Mutations in a minibinder against TsaE

The surface this 72-residue minibinder covers combines exposed strands, neighboring loops and an acidic helical stretch. It belongs to TsaE, a tRNA threonylcarbamoyladenosine biosynthesis protein from the Bacteroidota/Chlorobiota group. All structures and binding outcomes here are computed, not measured.

Target: MDTLRTHSETETIQAGRQFALQLKPGDIVACYGELGSGKTRFIKGICEALGVREHVASPTFTIMNVYSAGSTPVYHFDLYRIASYSELDELGFEEYALDDGICLIEWAEKADEVLPRERYEVRFQLGASEQERELSISRLYGVAA

Starting binder: SPEVAVVEADVGSPNYKRSFARGLVDALKEQPRPYVVIVVDSAGREITDEEKARELREFAKRVFGIDDVRFR

Predicted structure:
Amino acid sequence: MDTLRTHSETETIQAGRQFALQLKPGDIVACYGELGSGKTRFIKGICEALGVREHVASPTFTIMNVYSAGSTPVYHFDLYRIASYSELDELGFEEYALDDGICLIEWAEKADEVLPRERYEVRFQLGASEQERELSISRLYGVAA
Amino acid sequence: SPEVAVVEADVGSPNYKRSFARGLVDALKEQPRPYVVIVVDSAGREITDEEKARELREFAKRVFGIDDVRFR
Repeated sequence: MDTLRTHSETETIQAGRQFALQLKPGDIVACYGELGSGKTRFIKGICEALGVREHVASPTFTIMNVYSAGSTPVYHFDLYRIASYSELDELGFEEYALDDGICLIEWAEKADEVLPRERYEVRFQLGASEQERELSISRLYGVAA
Repeated sequence: SPEVAVVEADVGSPNYKRSFARGLVDALKEQPRPYVVIVVDSAGREITDEEKARELREFAKRVFGIDDVRFR
């Protein structure tokens, strides 16, 4: 587990850019943290480093955006508005989590019981000052399927 | 022309929302911001069930932010 601190929106975006260097097709990034904790900014940095050309914003009133990183799809989920596991099932959420794309998930606690074990987890906390954020980054390893 | 996506779904299936979601995701990989989504049934059935049509429109808006969904 790595912990890092950022002191601005720009630094949080840059942390996402650096983190993305280790991502490969099929990877899952599960983000946890309160509103305003930096999840979308981190994801914006990841998408920039992957070469996504679309405008990256939190799906505030939707659940899912699909972007392209060359030939690799990027699935950006915001699960804040998910009401039940039935809704995830209707979407076919697990199909995208098992896909060859890269899956970036805000409010990932809504999907904890259906996420594959092999994933990155990024936990965001407010820091000591208003602009400071603390990011805790872990890689979870699953049993080989 | 405006970006149009054609989505094939199995509207006779109990999993018609899941079938629609898969088809829509596939279409969005090629046209990420369609103005209009046109839904066709995988088996060629005329899509006349107004409740299903309403549910699919609501689903597309809620999940993907797509406001104009039409059925053939």

Each mutant is made from the running best, initially the starting binder, and compared with it.

As far as binding the target goes, F64W is predicted to be highly beneficial. In the binder's second helix, Phe64 rests against target Met64. The larger tryptophan keeps that contact and also reaches target Leu91, which binder Phe59 stops touching. It probably fills this hydrophobic patch more completely. F64W is carried forward.

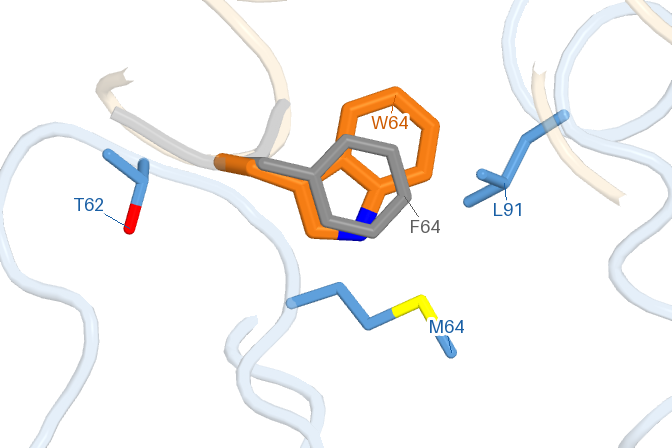
F64W, with the old side chain gray, the new one orange, and target Thr62, Met64 and Leu91 blue. Only one of the repeated predictions is pictured each time, with dashes for its possible hydrogen bonds; the discussion ignores those that don't recur across predictions.

When R62Y is introduced into the running best, predicted binding declines sharply. Arg62, in the binder's second helix, lies against target Ile63, hydrogen-bonds to the backbone of target Arg81 and forms a salt bridge with target Glu87. The mutant has no reliable placement, plausibly because a neutral ring cannot reproduce these polar interactions.

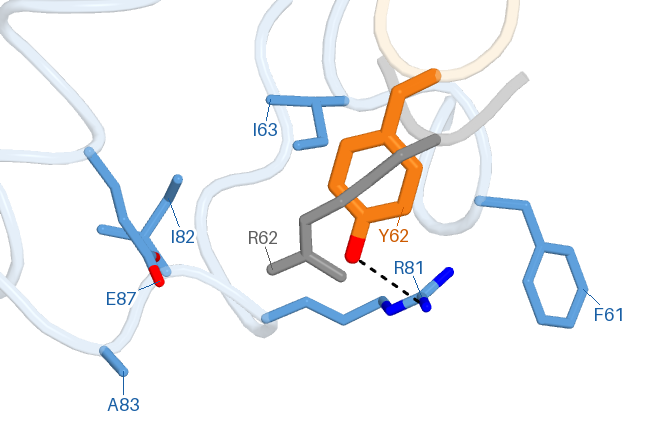
R62Y with target Ile63, Arg81 and Glu87.

The R62I mutation severely compromises predicted affinity. Isoleucine offers hydrophobic surface but neither the charge for target Glu87 nor a side-chain donor for the target backbone. Its binding mode is also uncertain, suggesting that packing alone is insufficient here. The binder keeps Arg62.

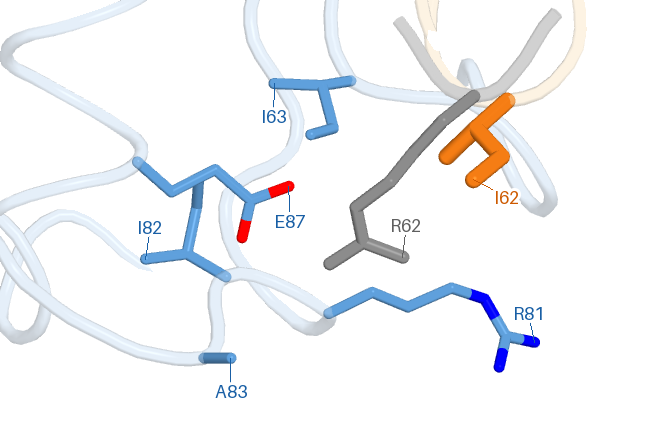
R62I overlaid on the earlier pose, with target Ile63, Arg81 and Glu87.

For target binding, V25A is predicted to be strongly detrimental. Val25, in the binder's first helix, nestles among target Met64, Tyr75 and Tyr96. The mutant cannot be placed with confidence; alanine is probably too small to fill that space. Valine stays.

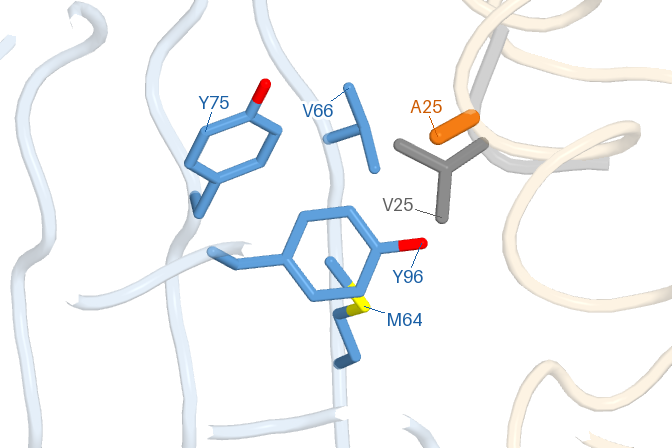
V25A overlaid on the earlier pose, with target Met64, Val66, Tyr75 and Tyr96.

When Y35D is introduced, modelled binding improves. Neither tyrosine nor aspartate at this binder loop position makes a lasting contact with the target, so the contacts do not explain the gain. Y35D joins F64W in the running best.

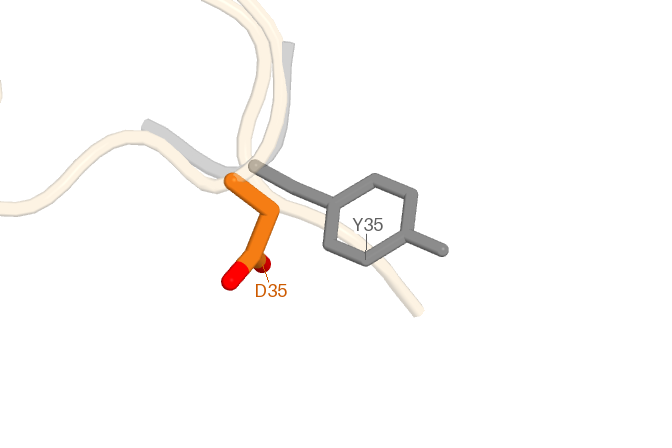
Y35D, with no target residue near enough to draw.

The F59Y mutation is expected to weaken affinity greatly. Phe59, in the binder's second helix, now leans on target Glu90. Tyrosine adds only a hydroxyl, yet no convincing complex emerges. The hydroxyl may crowd the site or be costly to bury. Phenylalanine is retained.

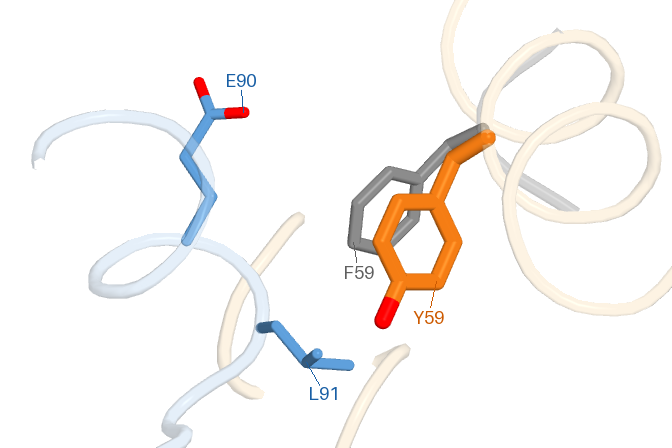
F59Y overlaid on the earlier pose, with target Glu90 and Leu91.

As far as predicted binding goes, R18H is very detrimental. From the binder's first helix, Arg18 forms salt bridges with target Asp89 and Glu95, hydrogen-bonds to that aspartate's backbone and lies over target Gly92. Histidine merely grazes this acidic stretch, presumably because it is shorter and mostly uncharged. Arginine stays.

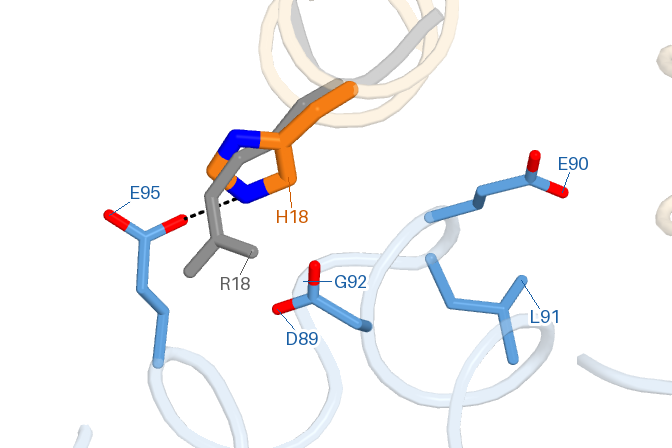
R18H with target Asp89, Glu90, Gly92 and Glu95.

When L28V is introduced, computed binding falls steeply. Leu28, in the binder's first helix, touches Val66 on a target strand, whereas the mutant has no dependable pose. Valine's shorter reach or its lower preference for helices could be responsible. The mutation is dropped.

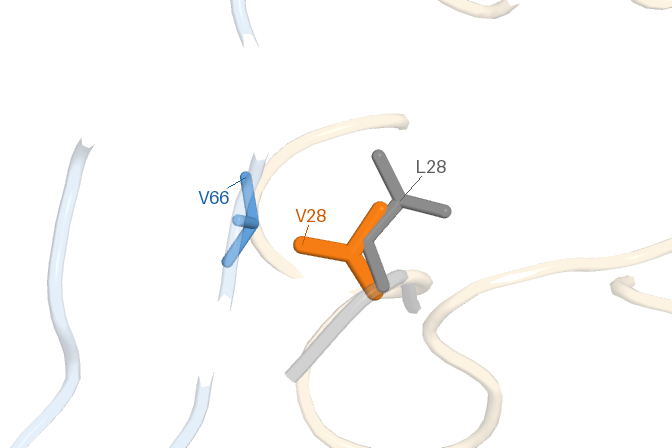
L28V overlaid on the earlier pose, with target Val66.

The K17H mutation heavily compromises predicted affinity. Lys17, in the binder's first helix, makes a salt bridge with target Glu90. With histidine the binder's placement becomes uncertain, which suggests that a long, positive side chain matters opposite this acid. Lysine remains.

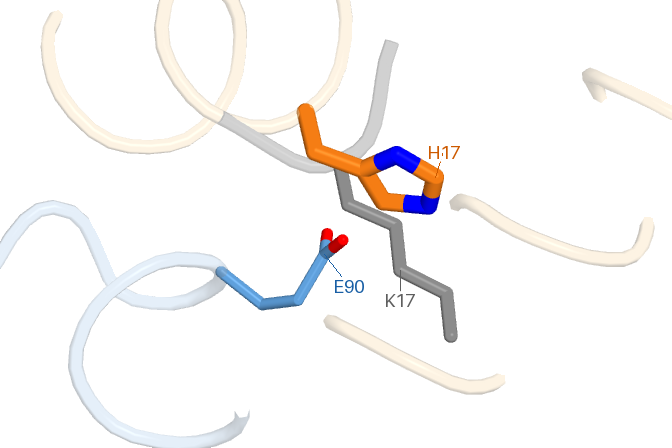
K17H with target Glu90.

In terms of binding, L28E is predicted to be highly detrimental. It puts a charge where binder Leu28 meets the nonpolar target Val66, and no trustworthy pose results. Together with L28V, this hints that both leucine's shape and its hydrophobicity count. Leucine is kept.

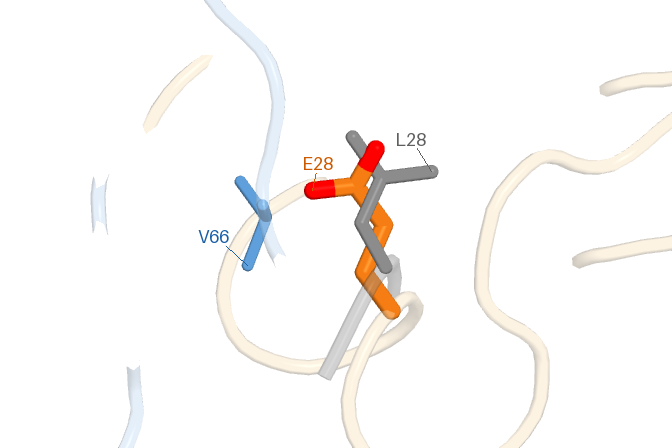
L28E overlaid on the earlier pose, with target Val66.

When V25H is introduced into the running best, predicted binding declines sharply. Binder Val25 at this stage contacts target Met64, Val66, Tyr75 and Tyr96. Histidine hydrogen-bonds to target Tyr75 and touches target Tyr96 and Asp99, but leaves the methionine and valine. Binder Lys29 gives up target Ser68, Pro73 and Tyr75 for a salt bridge with target Asp99, while binder Arg22 and Pro32 pick up target Glu95 and Val66, respectively. These new contacts apparently cannot replace the original fit, and valine stays.

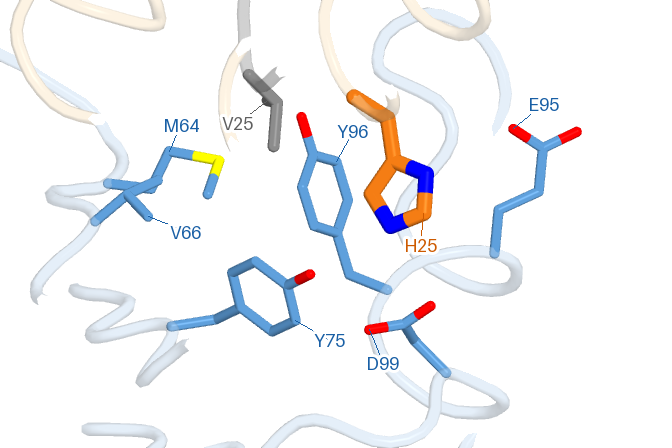
V25H with target Met64, Val66, Tyr75, Tyr96 and Asp99.

The R18D mutation drastically reduces computed affinity. Aspartate brings a negative charge to the place where binder Arg18 pairs with target Asp89 and Glu95, and the complex is no longer well defined. As with histidine, losing the salt bridges is a likely cause, here perhaps compounded by repulsion. The running best is unchanged.

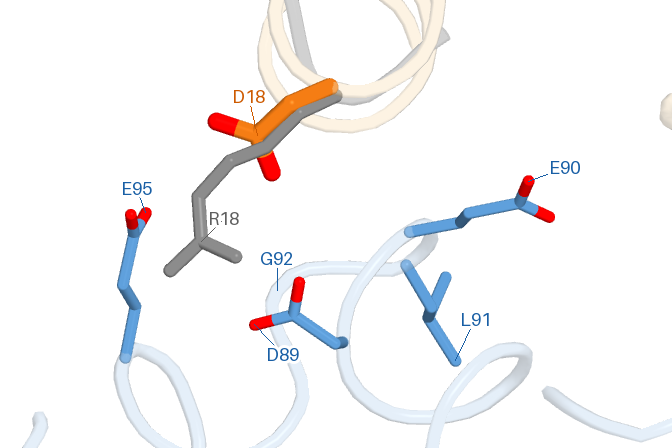
R18D overlaid on the earlier pose, with target Asp89, Gly92 and Glu95.

As far as binding the target goes, A21N is predicted to be beneficial. Ala21, in the binder's first helix, sits against target Leu91; asparagine instead hydrogen-bonds to that residue's backbone. Binder Phe59 regains target Leu91, and binder Trp64 adds target Asn65 and Val66. In exchange, binder Val25 loses target Tyr75, binder Leu28 loses target Val66, and binder Lys29 loses a backbone hydrogen bond with target Ser68. The gain may reflect the new hydrogen bond, the repacking or both. A21N is carried forward.

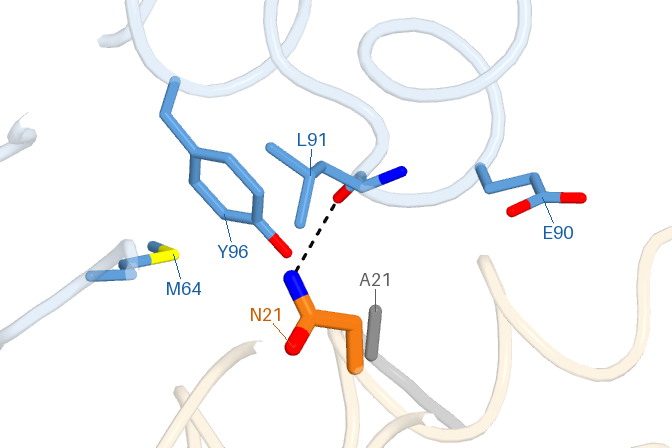
A21N with target Met64, Glu90, Leu91 and Tyr96.

When K61I is introduced, modelled binding holds about steady. At this position in the binder's second helix, lysine and isoleucine each only brush target Thr62, so the side chain seems to contribute little to the interface. The mutation is not kept.

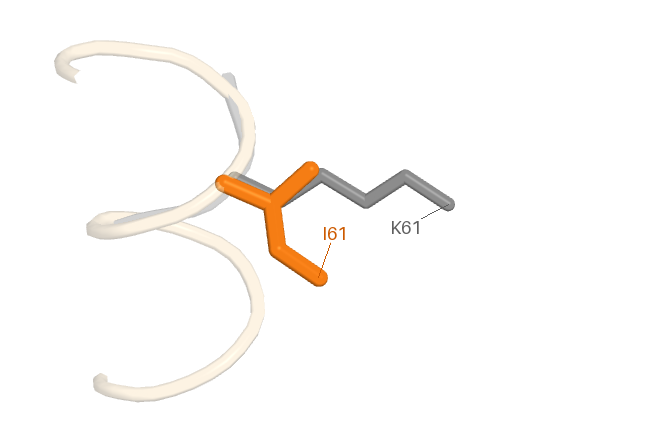
K61I, with no target residue near enough to draw.

The V63D mutation severely compromises predicted affinity. Val63, in the binder's second helix, makes backbone-to-backbone hydrogen bonds with target Ile63 and Met64 and fits against target Ile63 and Leu91. The mutant finds no reliable pose. Aspartate has the same backbone groups, so the likelier problem is a charge between hydrophobic neighbors. Valine remains.

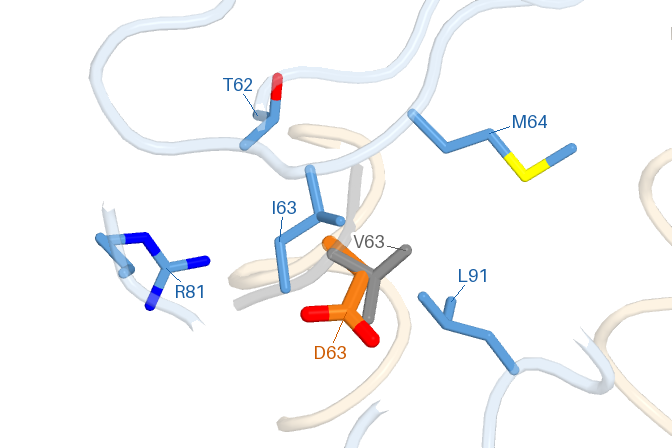
V63D overlaid on the earlier pose, with target Ile63, Met64 and Leu91.

For target binding, F59I is predicted to be detrimental. Binder Phe59 lies against target Glu90 and Leu91, while isoleucine holds no consistent contact. Binder Asn21 moves its hydrogen bond to the backbone of target Glu90 and rests on target Leu91, and binder Leu28 recovers target Val66. Meanwhile, binder Arg18 loses its backbone hydrogen bond with target Glu90, and binder Trp64 leaves target Asn65. Alongside F59Y, this suggests a preference for a wholly nonpolar ring. Phenylalanine stays.

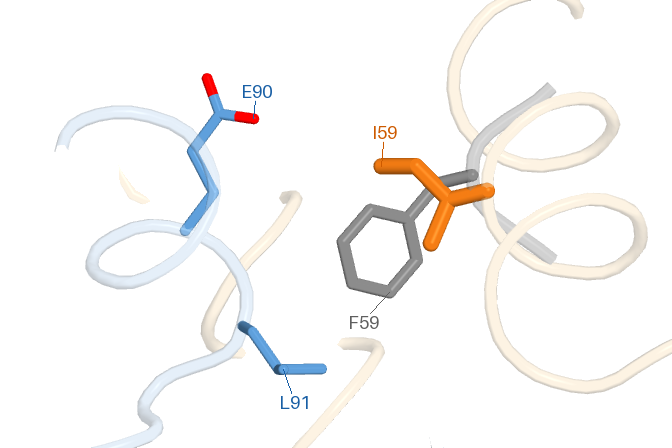
F59I with target Glu90 and Leu91.

The best design overall carries F64W, Y35D and A21N. It has a confidently modelled interface and is predicted to bind far better than the starting binder.

Final binder: SPEVAVVEADVGSPNYKRSFNRGLVDALKEQPRPDVVIVVDSAGREITDEEKARELREFAKRVWGIDDVRFR

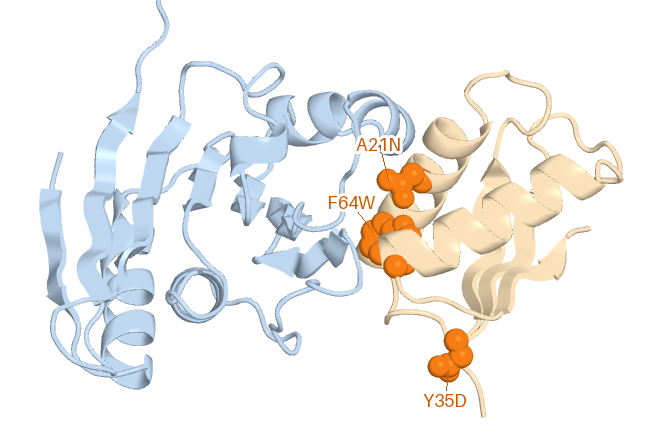
The final complex, with the target pale blue, the binder pale orange, and the side chains changed by A21N, Y35D and F64W as orange spheres.

Against this surface of TsaE, the predictions favor hydrophobic packing supported by long, positive side chains. Binder Lys17 pairs with target Glu90, binder Arg18 with target Asp89 and Glu95, and binder Arg62 with target Glu87. Over the patch formed by target Ile63, Met64, Val66, Leu91 and Tyr96, the preferred binder residues are a large aromatic at 64, phenylalanine at 59 and compact, nonpolar valines at 25 and 63. Asparagine at binder position 21 adds a hydrogen bond to the target backbone. Leucine is favored at binder position 28 and aspartate at 35, although neither makes a steady contact in the final complex. Binder Arg22 and Lys29 also contact the target but remain untested.

The predictions argue against neutralizing the tested salt-bridging residues, facing the acidic stretch with an acid, putting polar or charged groups at binder positions 25, 28, 59 or 63, and shrinking the side chains at 25, 28 or 59.